Client: The target is a type IV toxin-antitoxin system AbiEi family antitoxin domain-containing protein from Microbacterium.

Target sequence: MTFTRADSALRTLRRMARTSELKRLGVTDSELTRAVRSGEVVRPRQGVYALADTQDRIVHAASHGGTVGCCAAGLLYGLWILETPPKCHVWMGTAGTPRSSCEDCHIHWDEGKVAVGAPPPVRNVILQISQCASEDTFFAALESALRQSLLRAGDLTWLVAHLPVAMRWLVAFARADADSGLE

Starting minibinder: QLTLKESFRKFFRALKEYYEENPEDPKEFAKKFFSDEKIDEFFDEYFPKGDEAGEFLKDYFKDRYRRR

Predicted structure:
């Protein structure tokens, strides 16, 4: 399927996409320029476009070259978050370089590669929550992720390896609880 | 009456305190703790009778363990 209009293509691509993705769908450079000028589309950074009605925190994270992280990303997955998410948490993958000045932004680096327009993998979100939210919010997020089957056994092993020692028992405890299948 | 979030926070803090008093393998701890009788004892001790959020959490954890 090909598209003439940038906004139509973006609606099929998670509402935010790289220039290369849009061009693969037939969107031209001149259409991207027109769509930004008309206010249909915004350009959070070079090479990235989003629908103009995209949430400010999502656009802002993209301007860093990252994606929304921590509790706010947890809400996007429908996790149980027991506190109001801070305004700006951004995941930059393993080694991304954020913009040099941003008051009140917390930058997260951990294993993985940012997918434009998508939150971090759930295991990364849980790790970030463990670092910046209360222990009870971490437990609630973990419990709800397991209830929704958003974490695999390998993800839990990964979490145990990356969490502070004091929190590892919660993963082992939740894993025992979640092994209620066909045993 | 507690909100669901307040009830979850209370449950977690009580669970953590209970675990830390006698640390053991978390899997074995969970087997001992998550029985209908022990869950009833725990919620009766820490939650007001008739608290809707507390009853929801009690039923949630009982149901989760009964699916084994």
């Amino acid at each position: 399927m090909t598209f003439t209009r940038a906004d139509s293509a973006l609606r099929t691509l998670r509402r935010m996409a790289r220039t290369s993705e849009l061009k693969r769908l037939g969107v031209t450079d001149s259409e991207l320029t027109r769509a930004v000028r008309s206010g249909e589309v915004v350009r959070p950074r070079q090479g990235v476009y989003a629908l103009a009605d995209t949430q400010d925190r999502i656009v802002h994270a993209a301007s860093h070259g990252g994606t929304v992280g921590c509790c706010a990303a947890g809400l996007l997955y429908g996790l149980w978050i027991l506190e109001t998410p801070p305004k700006c948490h951004v995941w930059m993958g393993t080694a991304g370089t954020p913009r040099s000045s941003c008051e009140d932004c917390h930058i997260h680096w951990d294993e993985g590669k940012v997918a434009v327009g998508a939150p971090p993998p759930v295991r990364n979100v849980i790790l970030q929550i463990s670092q910046c939210a209360s222990e009870d919010t971490f437990f609630a997020a973990l419990e709800s992720a397991l209830r929704q089957s958003l974490l695999r056994a390998g993800d839990l092993t990964w979490l145990v390896a990356h969490l502070p020692v004091a929190m590892r028992w919660l993963v082992a405890f939740a894993r025992a609880d979640a092994d209620s299948g066909l045993e | 009456q507690l909100t669901l979030k307040e009830s979850f926070r209370k449950f977690f803090r009580a669970l953590k305190e209970y675990y830390e008093e006698n640390p053991e393998d978390p899997k074995e701890f969970a087997k001992k703790f998550f029985s209908d009788e022990k869950i009833d004892e725990f919620f009766d001790e820490y939650f007001p009778k008739g608290d809707e959020a507390g009853e929801f959490l009690k039923d949630y954890f009982k149901d989760r363990y009964r699916r084994r």

Consultant: The structures are models, so every effect on binding is a prediction rather than a measurement.

Client: What happens when the binder takes lysine 16 to leucine, phenylalanine 29 to tyrosine, alanine 30 to aspartate and arginine 67 to glutamine?

Consultant: Lys16 pairs with the target's Glu135 and lies against Trp169, Phe29 and Ala30 meet its Phe173, and Arg67 grazes its Ser180. The mutant is a far poorer predicted binder, with no reliable placement. Losing a salt bridge and putting charge beside Phe173 could both contribute.

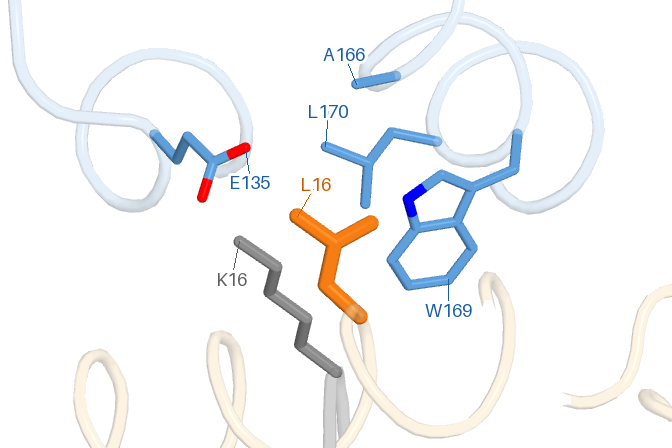
Lysine 16 to leucine overlaid on the earlier pose near Glu135 and Trp169, with the old side chain gray, the new one orange and target residues blue. Here and below, any dashes link polar atoms that lie close in one sampled model; the description keeps to bonds found in a majority of the models.

Client: And lysine 5 to glutamine, tyrosine 19 to phenylalanine, glutamate 20 to arginine and arginine 68 to glutamine?

Consultant: Lys5 touches the target's Leu82 and Tyr19 its Trp169, Arg68 hydrogen-bonds to its Ala176 backbone, and Glu20 has no lasting partner. This scores below the starting design. Its position on the target is uncertain, and no single cause stands out.

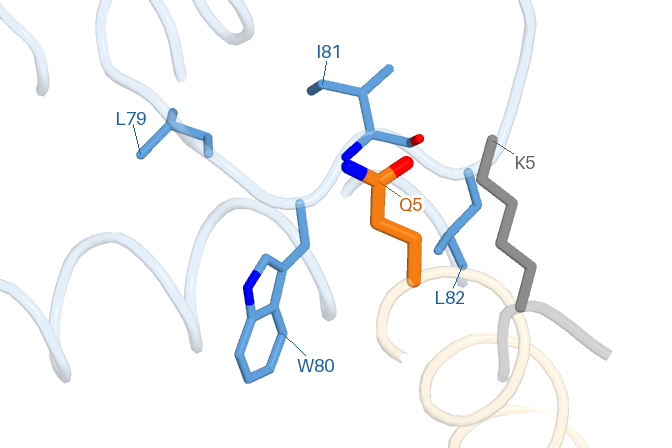
Lysine 5 to glutamine overlaid on the earlier pose near target Trp80 and Leu82.

Client: What about phenylalanine 61 to asparagine alone?

Consultant: Phe61, in helix 4, only brushes the target's Glu143 and Asp177. The substitution is predicted to impair binding severely, leaving no dependable pose. Such light contacts hardly explain that, so the ring may support the binder's own core.

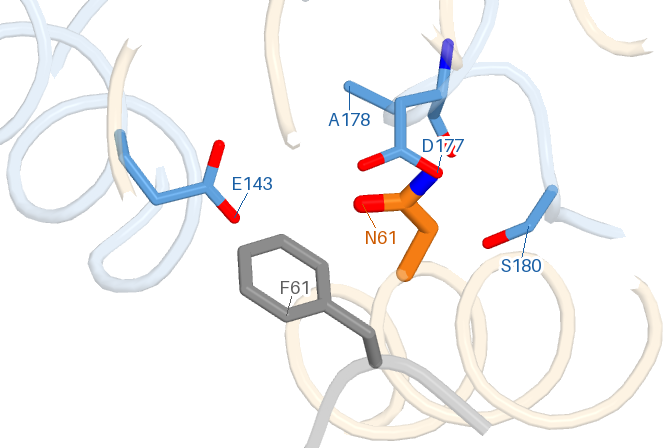
Phenylalanine 61 to asparagine overlaid on the earlier pose near target Glu143 and Asp177.

Client: How about arginine 9 to lysine, tyrosine 19 to glutamine, alanine 30 to glycine and phenylalanine 61 to tyrosine?

Consultant: Arg9 forms a salt bridge with the target's Asp136 and a hydrogen bond to its Leu82 backbone. The others border its Trp169, Phe173 and Glu143, respectively. Predicted binding is about unchanged. Lys9 keeps the bridge without the backbone bond, Gln19 still meets Trp169, Gly30 nearly loses Phe173, and Tyr61 hydrogen-bonds to Glu143. Gains and losses may cancel.

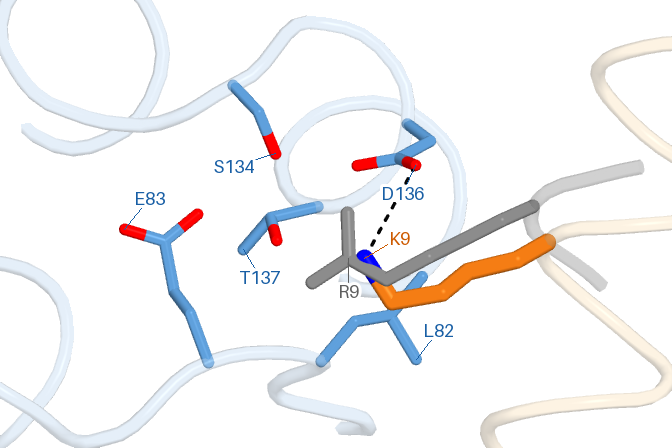
Arginine 9 to lysine beside target Leu82 and Asp136.

Client: And phenylalanine 34 to tyrosine?

Consultant: Phe34, in helix 2, rests against the target's Phe173. The mutant scores level with the starting design. Tyr34 retains that contact and also reaches the target's Asp177, so the hydroxyl seems to fit without adding much.

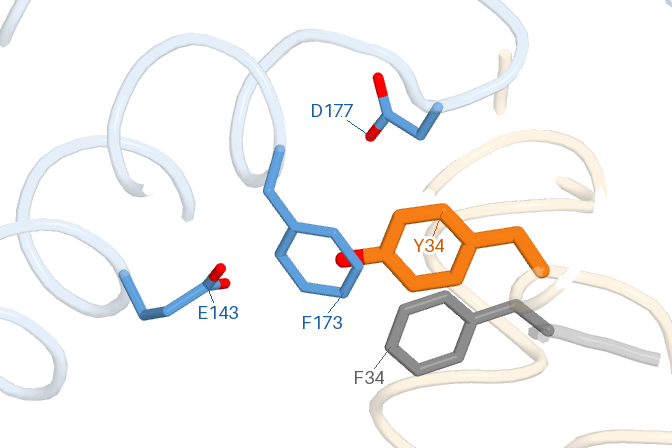
Phenylalanine 34 to tyrosine beside target Phe173 and Asp177.

Client: What does arginine 64 to asparagine do?

Consultant: Arg64 makes salt bridges to the target's Glu143 and Asp177 and a hydrogen bond to its Ala174 backbone. The modelled interface is about as good after the change. Asn64 hydrogen-bonds to Asp177, and the binder's Phe56 gains the target's Trp80. The bridges may be worth little because water competes for those charges.

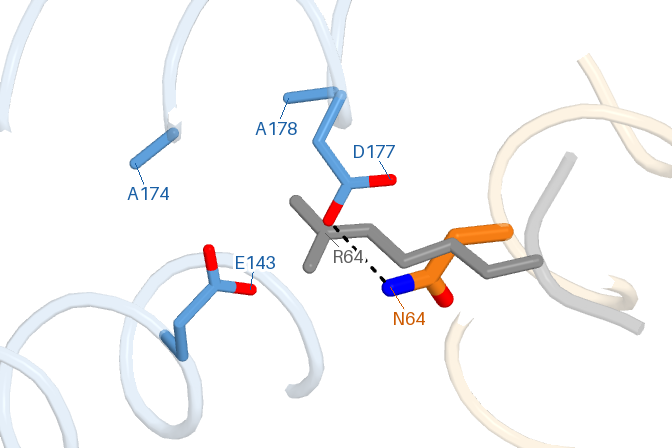
Arginine 64 to asparagine near target Glu143, Ala174 and Asp177.

Client: Take phenylalanine 11 to methionine, phenylalanine 29 to tryptophan, phenylalanine 34 to alanine and arginine 64 to isoleucine.

Consultant: Phe11 touches the target's Phe139, Phe29 and Phe34 its Phe173, and Arg64 its acidic pair. The mutant is expected to be a weaker binder. Trp29 keeps Phe173 and Ile64 touches Asp177 without a bridge, while Met11 only skims Phe139 and Ala34 loses contact. Thinner hydrophobic cover is a plausible cause.

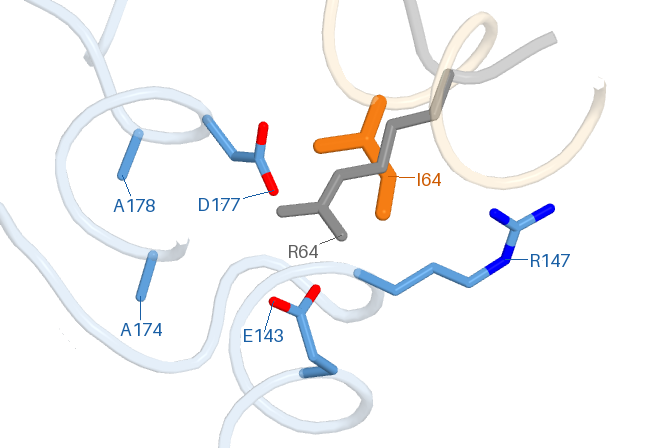
Arginine 64 to isoleucine near target Glu143 and Asp177.

Client: And leucine 15 to isoleucine?

Consultant: Leu15, in helix 1, sits against the target's Phe173. Predicted binding stays much the same. Ile15 reaches the target's Trp169 as well, while the binder's Phe11 loses Phe139. Either aliphatic shape apparently suits this aromatic patch.

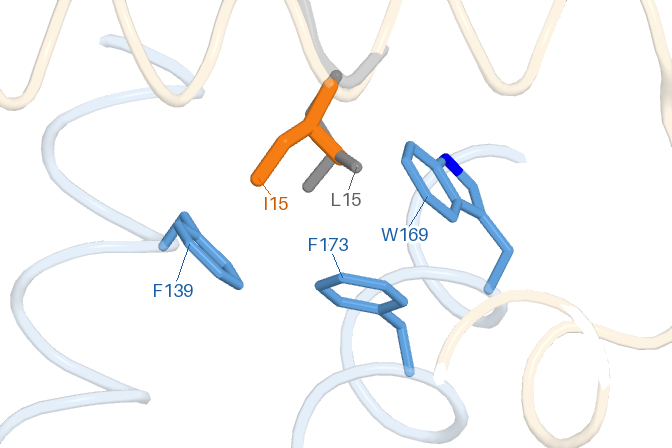
Leucine 15 to isoleucine among target Phe139, Trp169 and Phe173.

Client: What of arginine 9 to asparagine, tyrosine 19 to valine, arginine 64 to phenylalanine and arginine 68 to asparagine?

Consultant: Arg9 engages the target's Asp136, Tyr19 its Trp169, Arg64 its Glu143 and Asp177, and Arg68 its Ala176. The modelled interface deteriorates sharply, and the binder has no clear placement. Stripping so much positive charge opposite an acidic surface may be responsible.

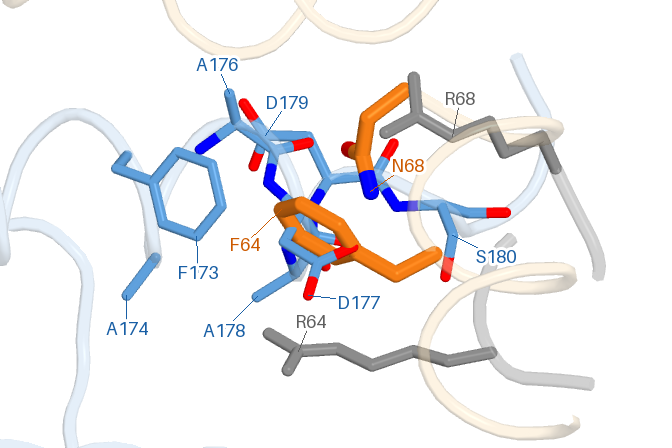
Arginine 64 to phenylalanine and arginine 68 to asparagine overlaid on the earlier pose near target Ala176 and Asp177.

Client: How about leucine 15 to tyrosine, tyrosine 19 to glutamate, lysine 27 to tyrosine and phenylalanine 29 to methionine?

Consultant: Leu15 and Phe29 contact the target's Phe173, Tyr19 covers its Trp169, and Lys27 grazes its Ala176 and Asp179. This scores far below the starting design, without a trustworthy pose. Tyr15 may crowd the patch, and Glu19 would bring charge to a nonpolar surface, but neither is tested alone.

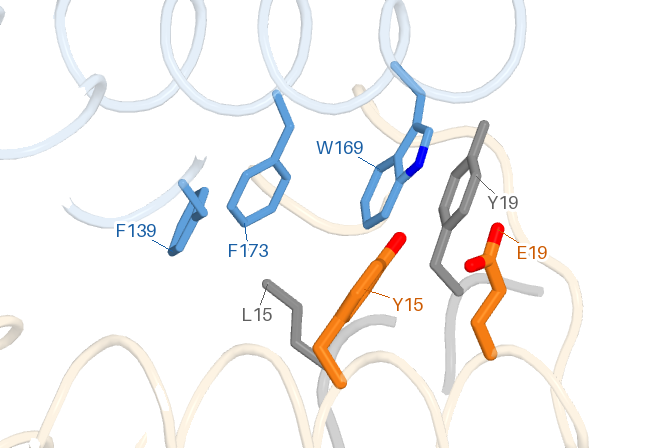
Leucine 15 to tyrosine and tyrosine 19 to glutamate overlaid on the earlier pose near target Trp169 and Phe173.

Client: And phenylalanine 8 to methionine, phenylalanine 12 to tryptophan, phenylalanine 29 to aspartate and phenylalanine 61 to valine?

Consultant: Phe8 nestles among the target's Trp80, Leu82, Phe139, Ala140 and Glu143, and Phe12 among its Glu135, Asp136, Phe139 and Leu170. Phe29 meets its Phe173, and Phe61 brushes its Glu143. The mutant is expected to be a much weaker binder and cannot be placed reliably. Replacing these rings together probably disrupts both interface and core.

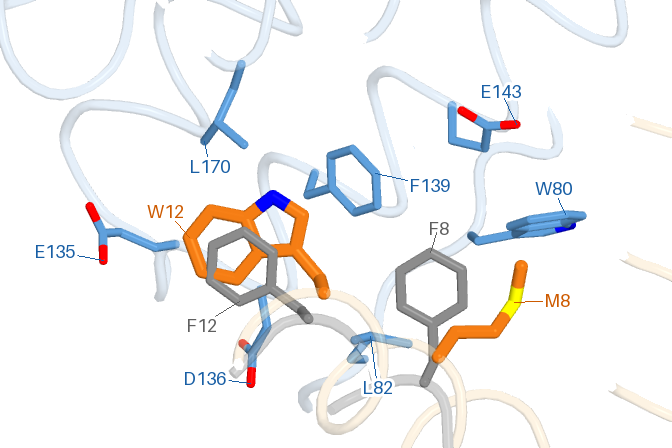
Phenylalanine 8 to methionine and phenylalanine 12 to tryptophan overlaid on the earlier pose near target Trp80, Phe139 and Leu170.

Client: What about lysine 16 to arginine?

Consultant: Lys16 pairs with the target's Glu135 and leans on its Trp169. The substitution is predicted to impair binding. Arg16 keeps both interactions, so the contacts do not explain the loss.

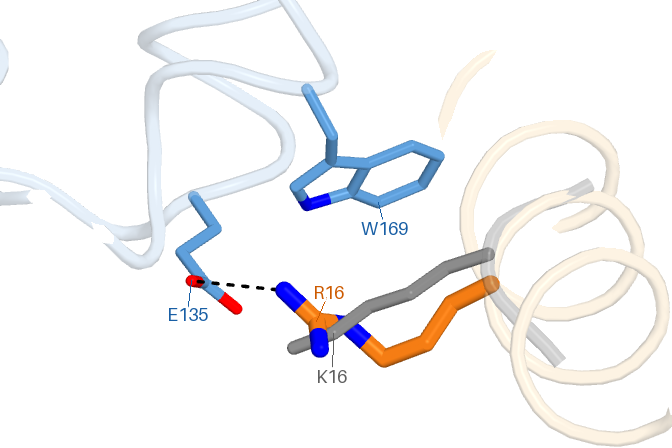
Lysine 16 to arginine beside target Glu135 and Trp169.

Client: And arginine 9 to tyrosine?

Consultant: Arg9 links the target's Asp136 and Leu82 backbone. The mutant is a poorer predicted binder, with an uncertain pose. Tyrosine cannot form the salt bridge that lysine preserves, which suggests positive charge matters here.

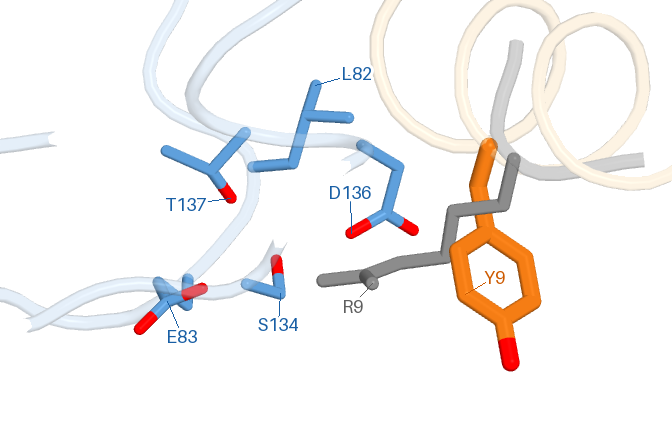
Arginine 9 to tyrosine overlaid on the earlier pose near target Leu82 and Asp136.

Client: What does tyrosine 60 to histidine do?

Consultant: Tyr60, in helix 4, hydrogen-bonds to the target's Glu143 and touches its Arg147. The modelled interface improves greatly, and this replaces the starting sequence as the best design so far. His60 hydrogen-bonds to both residues and reaches the target's Trp80, as do the binder's Phe56 and Leu57. In helix 1, Leu15 takes over the target's Phe139 from Phe11. Histidine can both donate and accept hydrogen bonds, and its smaller ring probably lets helix 4 settle closer.

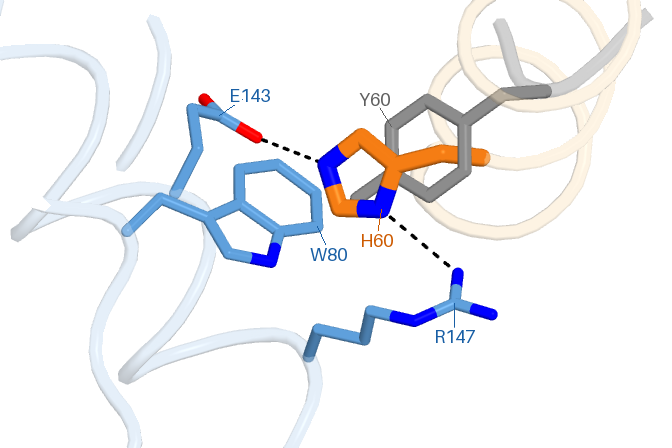
Tyrosine 60 to histidine among target Trp80, Glu143 and Arg147.

Client: With His60 kept, how about serine 7 to alanine, phenylalanine 34 to methionine, glutamate 41 to lysine and lysine 58 to arginine?

Consultant: Only Phe34 has a lasting target contact, with Phe173. The mutant scores above the best design so far, and all four substitutions carry forward. Met34 keeps Phe173, and the other three remain off the interface. Elsewhere, the binder's Lys16, Lys27 and Tyr65 gain contact with the target's Glu135, Ala176 and Glu143, respectively. Flexible methionine or steadier helices might help, but no substitution can be credited alone.

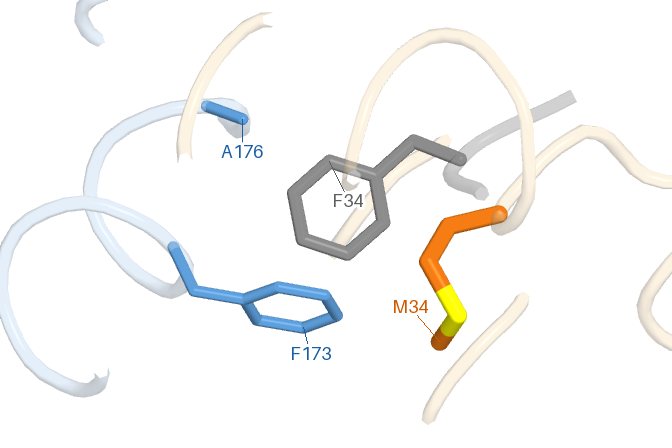
Phenylalanine 34 to methionine near target Phe173 and Ala176.

Client: And leucine 4 to valine, phenylalanine 8 to tryptophan, phenylalanine 12 to tyrosine and methionine 34 to phenylalanine?

Consultant: Leu4 touches the target's Trp80, Phe8 and Phe12 flank its Phe139, and Met34 meets its Phe173. Together they are predicted to impair binding greatly compared with the best design so far. Trp8 and Phe34 keep their partners and Tyr12 adds a hydrogen bond to the target's Glu135, but Val4 and the binder's Leu57 both lose Trp80. The larger rings may push the binder out of its close fit.

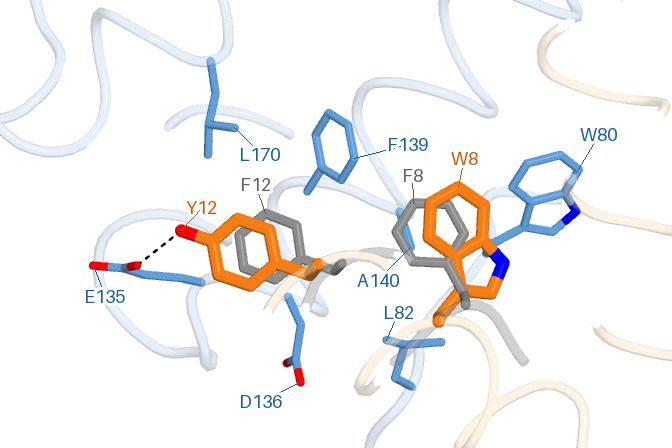
Phenylalanine 8 to tryptophan and phenylalanine 12 to tyrosine near target Trp80, Glu135 and Phe139.

Client: Which design is best overall?

Consultant: The one with Ala7, Met34, Lys41, Arg58 and His60. It is a far better predicted binder than the start, with a confidently modelled interface.

Final sequence: QLTLKEAFRKFFRALKEYYEENPEDPKEFAKKFMSDEKIDKFFDEYFPKGDEAGEFLRDHFKDRYRRR

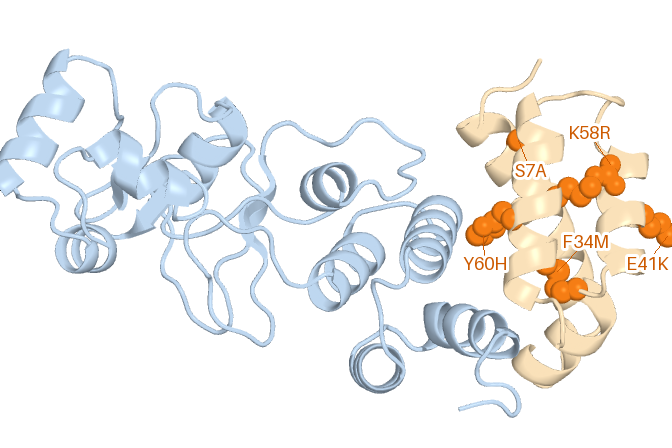
The final complex, with the target pale blue, the binder pale orange and side chains that differ from the start as orange spheres.

Client: What does this target want from a binder?

Consultant: The predictions favor hydrophobic cover edged with polar partners. The binder's Phe8 and Phe12 surround the target's Phe139, while Leu4, Phe56 and Leu57 meet its Trp80. The binder's Leu15, Tyr19, Pro26, Phe29, Ala30 and Met34 cover the target's Trp169 and Phe173. The clearest gain comes from histidine at binder position 60, bonding to the target's Glu143 and Arg147.

They also favor a positive residue at binder position 9 for the target's Asp136, lysine at 16 for its Glu135, and an aromatic ring at 61. Position 64 tolerates asparagine. Avoid tyrosine at 9, arginine at 16 and asparagine at 61. Larger rings at 8 and 12 and acidic residues against the aromatic patch also look unfavorable, though that evidence comes only from combined substitutions.